Mutating a minibinder against a bacterial phosphodiesterase

The target is putative glycerophosphoryl diester phosphodiesterase 1, from bacteria.

Target sequence: MIIVGHRGARNLWPENSMSGFRRLIALGADAVEFDVQETRDGKAVVIHDPLLDRTTEGAGAVRDHDAAEVLATRLRKGQGAQGEPQRGDEADECVPPLAEVLKLFAPTRMEVHVEIKTDAAGELPPGAIARTVQALHDAGVADRSVLTCFVPEVLAQVLAHWPRGRVLASLDHRSAEMLGGITRALARYAALPGCIVAVEKKLLAATWPQCLAALGSERLGAWVVNEPDEIAQWLTMPLRQITTDRPDLALAARATP

Starting binder: QTNKELREELKRRMYKAYEKYLNNDDEDAYDEKLEEVLEEFKKKMDEEDFEELKEIFEWYLYR

All structures and binding changes here are computed predictions, and none is confirmed by measurement.

1. Q: The binder's Tyr15, in helix 1, packs on target Asp53 and Arg54. What is your call on Tyr15Ile: keep, cut or indifferent? A: Keep; predicted binding improves, and this becomes the running best. Isoleucine packs on the same residues, while binder Tyr18 gains a hydrogen bond to target His48 and binder Glu19 loses its salt bridge to Arg54. A smaller side chain may let the helix settle more comfortably.

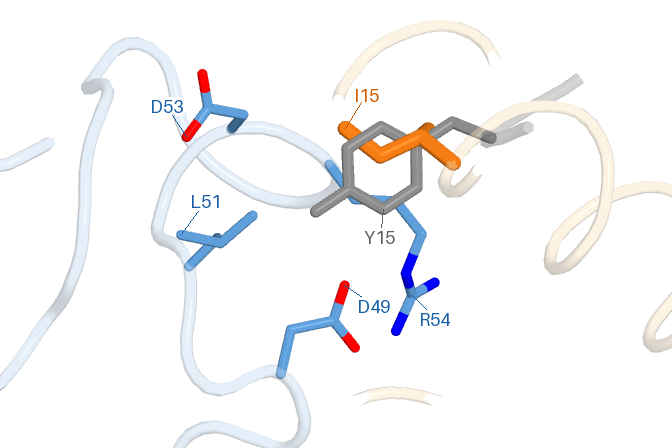
Tyr15Ile beside target Asp53 and Arg54, with the old side chain gray, the new one orange and target residues blue. Dashes in these pictures mark polar contacts in a single prediction; some don't hold up in repeat predictions, and the text doesn't count them.

2. Q: Binder Leu22 (helix 1) packs on target Arg10 and bonds to it through the backbone. In helix 3, Glu55 pairs with target Arg63, and Tyr60 hydrogen-bonds to target Asp49. Are Leu22Val, Glu55Leu and Tyr60Trp together neutral? A: No, they are predicted to be detrimental. The pose shifts and Val22 only grazes Arg10. Leu55 rests on target Ala120, and Trp60 keeps Asp49 while reaching target Arg54. The weakened hold on Arg10 may contribute, but no mutation is isolated.

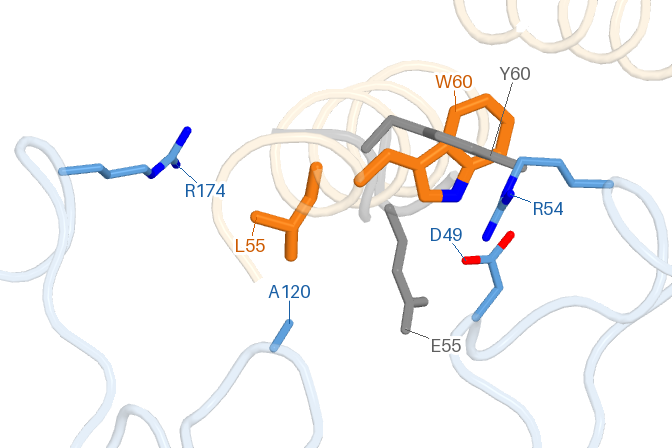
Tyr60Trp and Glu55Leu near target Asp49, Arg54 and Ala120, with the old binder laid onto the new pose.

3. Q: Binder Glu55 forms a salt bridge with target Arg63. What does Glu55Pro do to affinity? A: Nothing meaningful; predicted affinity holds steady, and the running best stays. Proline gives up the bridge and only brushes target Ala120, so that charge pair seems to contribute little.

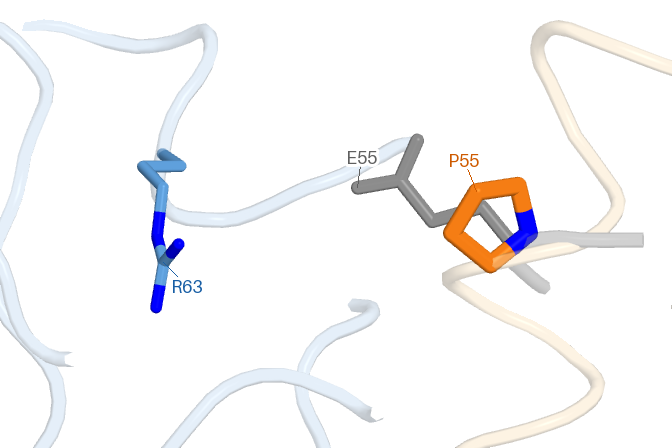
Glu55Pro with target Arg63.

4. Q: Binder Lys11, in helix 1, packs on target Leu51 and Asp53 and forms a salt bridge with the latter; Glu55 pairs with target Arg63. Is there any benefit from Lys11Gln with Glu55Tyr? A: None; the pair is a large predicted liability. Gln11 hydrogen-bonds to Asp53, Tyr55 lies on target Ala120, and the pose shifts, taking binder Ile15 off Asp53. Since the bridge at 55 seems dispensable, losing the lysine's charge is a plausible cause, though tyrosine's bulk could also matter.

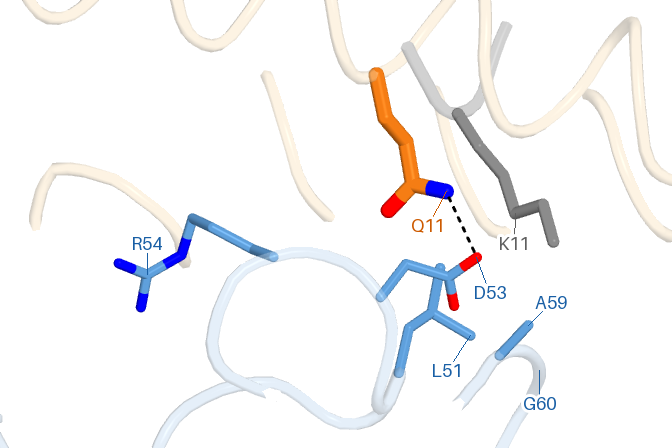
Lys11Gln near target Leu51, Asp53 and Arg54.

5. Q: Binder Asp31, in helix 2, pairs with target Arg174, and Tyr62, in the tail, packs on target Phe150 and Met178. Would you keep or cut Asp31Glu with Tyr62Trp, or be indifferent? A: Indifferent; predicted binding is flat, and neither is carried forward. Glu31 loses the bridge and just skims target His173, while Trp62 covers the same partners as tyrosine. Either both mutations matter little or they cancel.

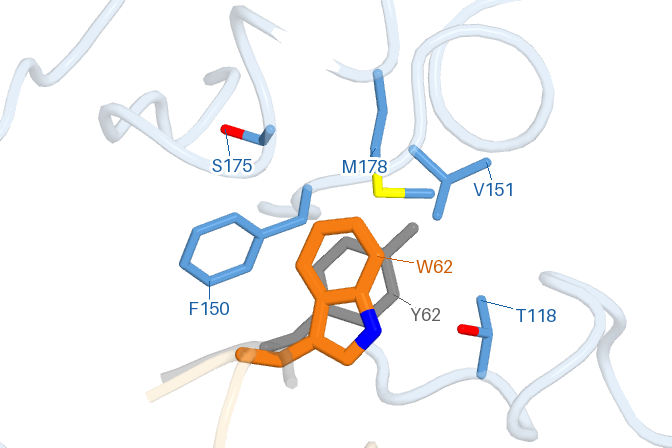
Tyr62Trp near target Phe150 and Met178.

6. Q: Binder Glu19 (helix 1) packs on target Arg54, and Tyr60 bonds to target Asp49. The binder's terminal Arg63 makes backbone hydrogen bonds to target Arg7 and His48, pairs with Asp172 and packs on Trp223. Is the set Glu19Trp, Tyr60His and Arg63Asp neutral? A: No, it is strongly detrimental in the prediction. The binder cannot be placed reliably, so there are no new contacts to interpret. A negative charge near Asp172 is one suspect among several.

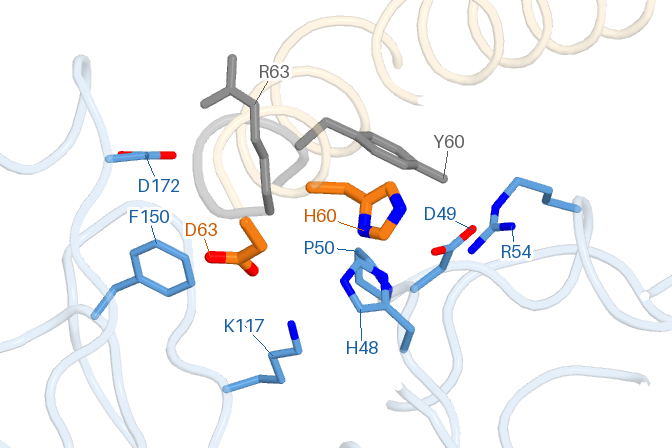
Arg63Asp and Tyr60His with target His48, Asp49 and Asp172.

7. Q: Binder Lys11 pairs with target Asp53, Glu58 (helix 3) packs on target Ala120, and binder Arg63 pairs with target Asp172. What do Lys11Glu, Glu58Arg and Arg63Lys do to affinity? A: They lower it in the model. The pose shifts, with Glu11 lying on target Pro50 and Leu51, and Arg58 hardly reaching target Arg174. Lys63 contacts target Phe150, Ser170 and Trp223. The bridges to Asp53 and Asp172 both disappear, and either loss could be responsible.

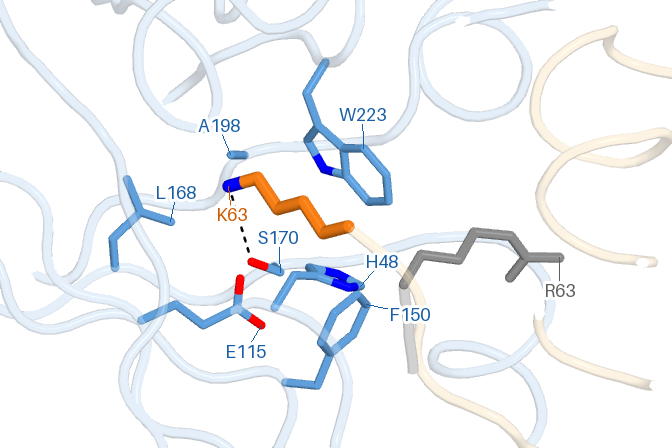
Arg63Lys among target His48, Phe150, Ser170 and Trp223.

8. Q: Binder Tyr60 bonds to target Asp49, and binder Arg63 touches target Arg7, His48, Asp172 and Trp223. Do Tyr60Glu and Arg63Lys bring any benefit? A: No, they are a predicted liability. Glu60 packs on target Pro50 and Asp119 and bonds to the backbone of Ala120. Lys63 keeps His48 and adds target Phe150, but drops its other partners. Lysine may be a poor substitute here, although the mutations cannot be separated.

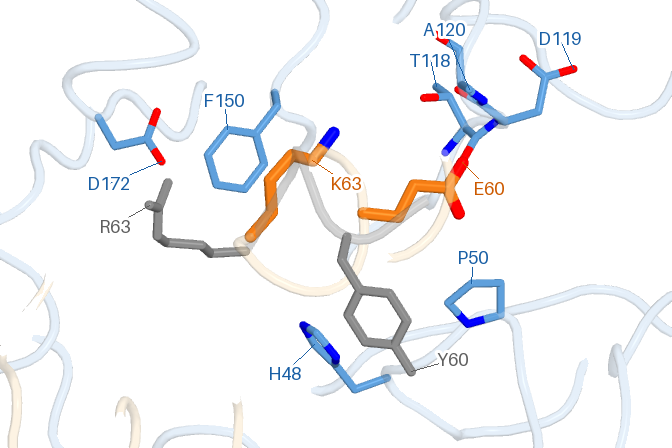
Arg63Lys and Tyr60Glu near target His48, Pro50, Asp119 and Phe150.

9. Q: Binder Leu22 packs on and bonds to target Arg10, while Glu35, in helix 2, has no lasting contact. How do you call Leu22Val with Glu35Asp? A: Cut; predicted binding worsens. Asp35 gains a salt bridge to target Arg174. Val22 still touches Arg10 but loses the backbone hydrogen bond, and binder Asp25 loses its own to target Lys202. The shorter, branched valine may seat this end of helix 1 poorly.

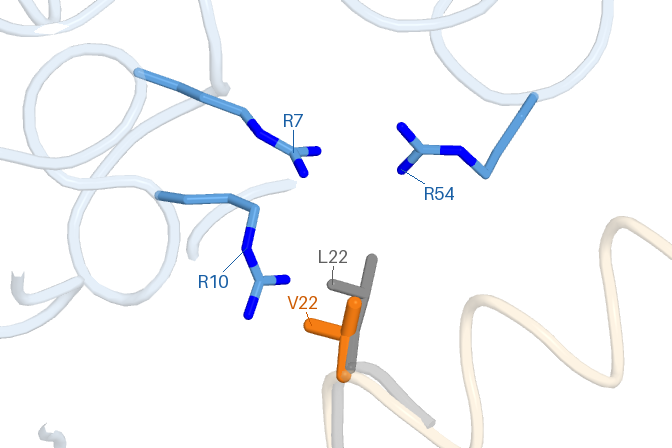
Leu22Val near target Arg7, Arg10 and Arg54.

10. Q: Binder Lys11 pairs with target Asp53, Glu58 rests on target Ala120, and binder Arg63 reaches target His48, Asp172 and Trp223. Are Lys11Val, Glu58Val and Arg63Trp neutral together? A: No, they are computed to be detrimental. Val11 packs on target Pro50 and Leu51, Val58 on target Met178, and Trp63 only on His48. As in the other variants replacing Lys11, the pose shifts and binder Ile15 leaves Asp53. Hydrophobic packing apparently fails to make up for the lost polar contacts.

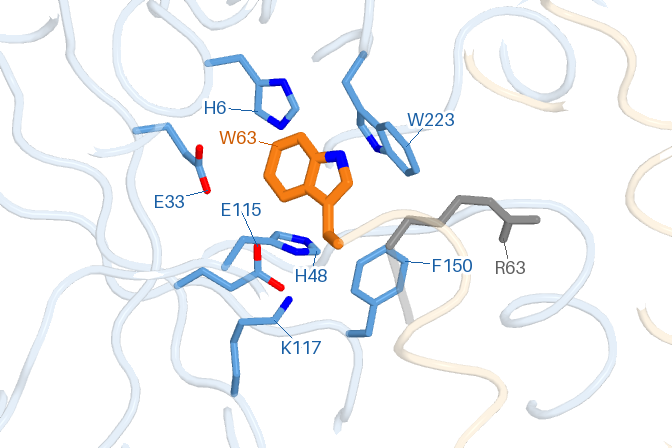
Arg63Trp near target His48, Phe150 and Trp223.

11. Q: Binder Glu35 makes no persistent contact with the target. What does Glu35Arg do to affinity? A: Predicted affinity holds steady, so the running best stays. Arginine finds no regular partner either. This tolerance hints that Leu22Val is the costlier half of variant 9, though aspartate at 35 is never tested alone.

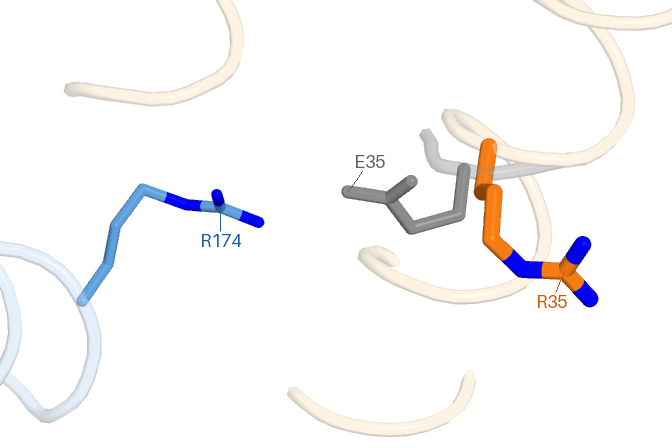
Glu35Arg with target Arg174.

12. Q: Binder Tyr60 bonds to target Asp49, and Tyr62 packs on target Phe150 and Met178. Is there any benefit from Tyr60Glu with Tyr62Pro? A: Yes, a large predicted benefit, and this is the new running best. Glu60 packs on target Pro50 and Asp119 and forms a salt bridge with target Arg63; Pro62 has no stable contact. Binder Trp59 gains a hydrogen bond to the Asp119 backbone, and binder Glu27 pairs with target Arg174. Tyr60Glu also appears in the poorer variant 8, without its salt bridge, so context seems to matter. Proline may shape the tail in a way that suits the glutamate.

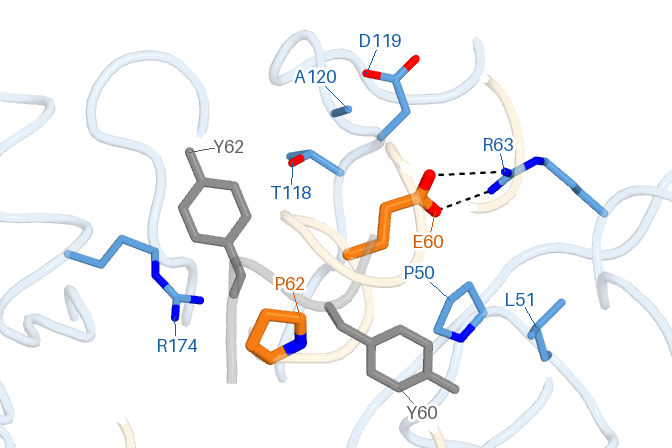
Tyr60Glu and Tyr62Pro near target Pro50, Arg63 and Asp119.

13. Q: Binder Leu22 still packs on target Arg10, with a backbone hydrogen bond. Is Leu22Glu one to keep, cut or shrug at? A: Cut; predicted binding worsens greatly. Glutamate forms salt bridges with target Arg7 and Arg10, but the backbone bond goes, and binder Ile56 and Phe57 come off target Pro50 and Leu51. As with valine, leucine's particular fit seems to be missed, and attractive charges do not replace it.

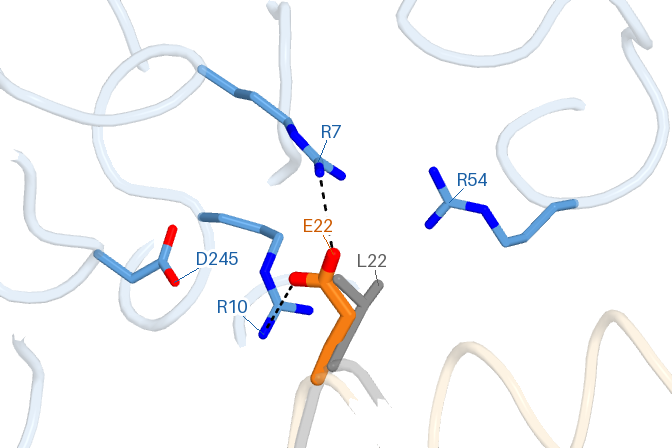
Leu22Glu beside target Arg7 and Arg10.

14. Q: Binder Glu27 (helix 2) pairs with target Arg174 but lies near the like-charged Asp172. Glu55 now rests on target Ala120, and binder Arg63 packs on target Phe150 with a backbone bond to Lys117. Are Glu27Tyr, Glu55Asp and Arg63Gln jointly neutral? A: No, they are predicted to be beneficial, and all enter the running best. Tyr27 only grazes Arg174, binder Asp31 loses its bridge there, and Asp55 stays on Ala120. Gln63 keeps the arginine's contacts and adds hydrogen bonds to target His48 and the Thr118 backbone. Better bonding in the tail and relief of repulsion near Asp172 are both plausible reasons.

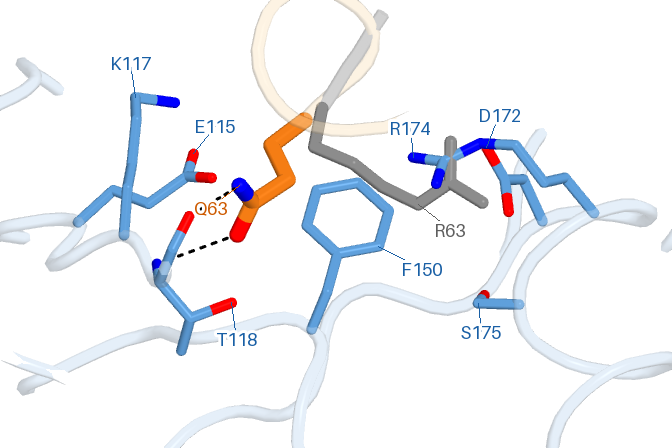
Arg63Gln among target Lys117, Thr118 and Phe150.

15. Q: Binder Glu8, in helix 1, sits near the like-charged target Asp53. What does Glu8Asp do to affinity? A: Nothing meaningful is predicted, and the mutation is not retained. The shorter aspartate has no regular contact with the target, which suggests the repulsion is weak to begin with.

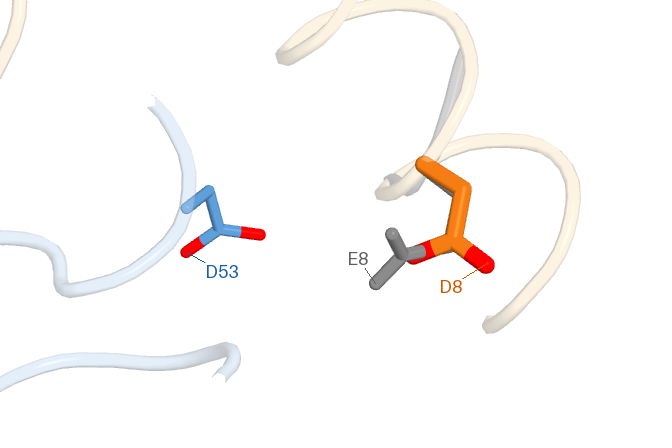
Glu8Asp with target Asp53.

16. Q: Binder Tyr27 brushes target Arg174. In helix 3, Glu52 lies near target Asp64, and Phe57 packs on target Leu51. Is anything gained from Tyr27Trp, Glu52Asp and Phe57Leu? A: No, they are a large predicted liability. The model finds no trustworthy pose, so contacts cannot explain the result. Losing the aromatic ring against Leu51 is one possibility.

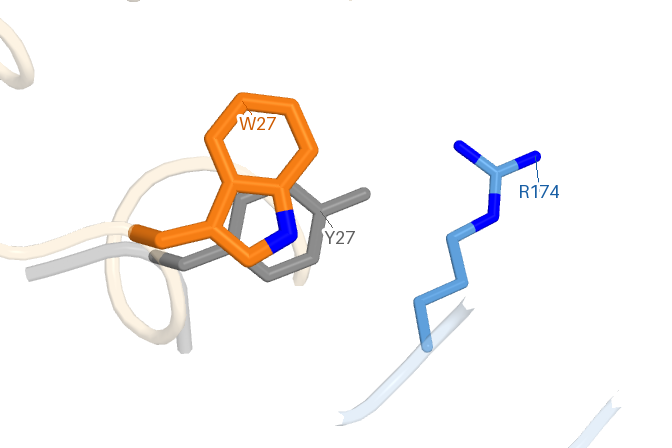
Tyr27Trp with target Arg174.

17. Q: Binder Glu8 is near target Asp53, and Glu58 lightly touches target Arg174. What is your call on Glu8Arg with Glu58Arg? A: Indifferent; predicted binding is flat, and the running best stands. Arg8 finds no steady partner, and Arg58 is as marginal to Arg174 as the glutamate. Both positions seem too peripheral for their charge to count for much.

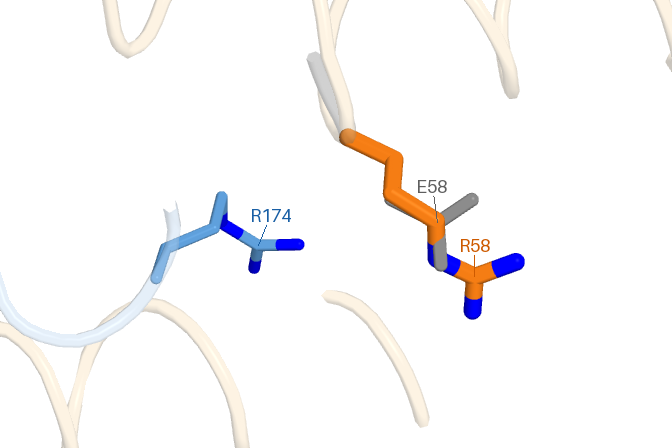
Glu58Arg with target Arg174.

18. Q: Binder Asp25, in the loop after helix 1, pairs with target Lys201, bonds through its backbone to Lys202 and lies near the like-charged Glu230. Is Asp25Trp neutral? A: Yes, it is neutral in the prediction and is not carried forward. Tryptophan packs instead on target His6, Trp223 and Val224, while binder Ile56 comes off target Pro50. The new packing may roughly repay the lost contacts.

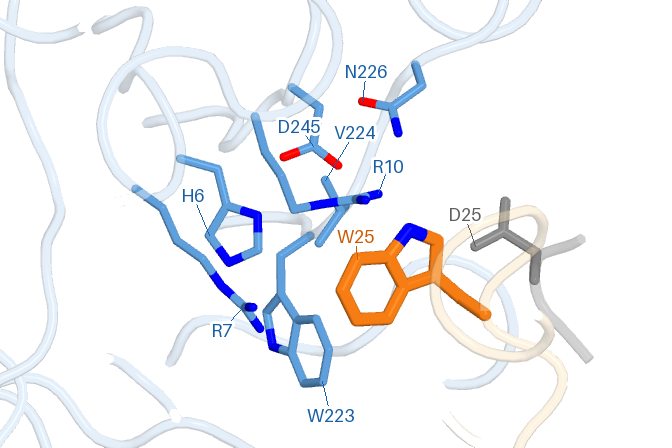
Asp25Trp near target His6, Trp223 and Val224.

The best design overall is variant 14, carrying Tyr15Ile, Glu27Tyr, Glu55Asp, Tyr60Glu, Tyr62Pro and Arg63Gln. It is predicted to bind far better than the start, with a confidently modelled interface.

Final binder: QTNKELREELKRRMIKAYEKYLNNDDYDAYDEKLEEVLEEFKKKMDEEDFEELKDIFEWELPQ

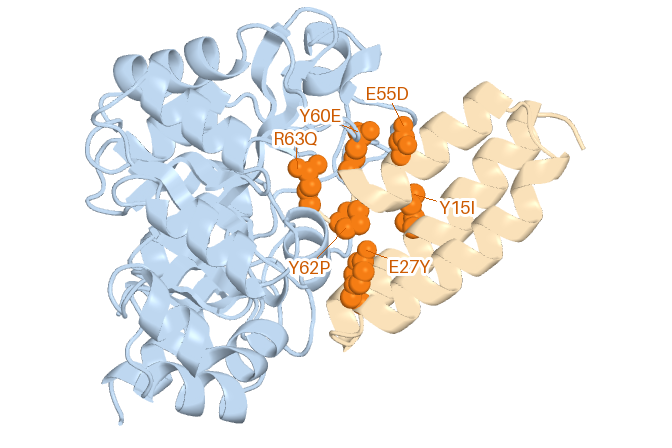
The whole final complex, with the target pale blue, the binder pale orange and side chains that differ from the start as orange spheres.

Along the binder's helix 1, the predictions favor a long, positive lysine at 11 against target Asp53, isoleucine over tyrosine at 15 against Asp53 and Arg54, and leucine at 22 against Arg10. The unmutated Tyr18 adds a hydrogen bond to target Arg7.

In helix 3 and the tail, they favor hydrophobic Ile56 and Phe57 on the target's Pro50 and Leu51 patch, with Trp59 on target Ala120 and Met178, though none of these is tested alone. Glutamate at 60, facing target Arg63, is favored together with proline at 62. A neutral, polar glutamine at binder position 63 fits beside target His48, Lys117 and Thr118 in the best combination.

Binder positions 8, 25, 35, 55 and 58 tolerate some substitutions with little predicted effect. The predictions argue against replacing Leu22 and, less directly, against replacing Lys11 or putting aspartate, lysine or tryptophan at 63. They also warn against counting on a new salt bridge when it comes at the cost of a well-seated backbone.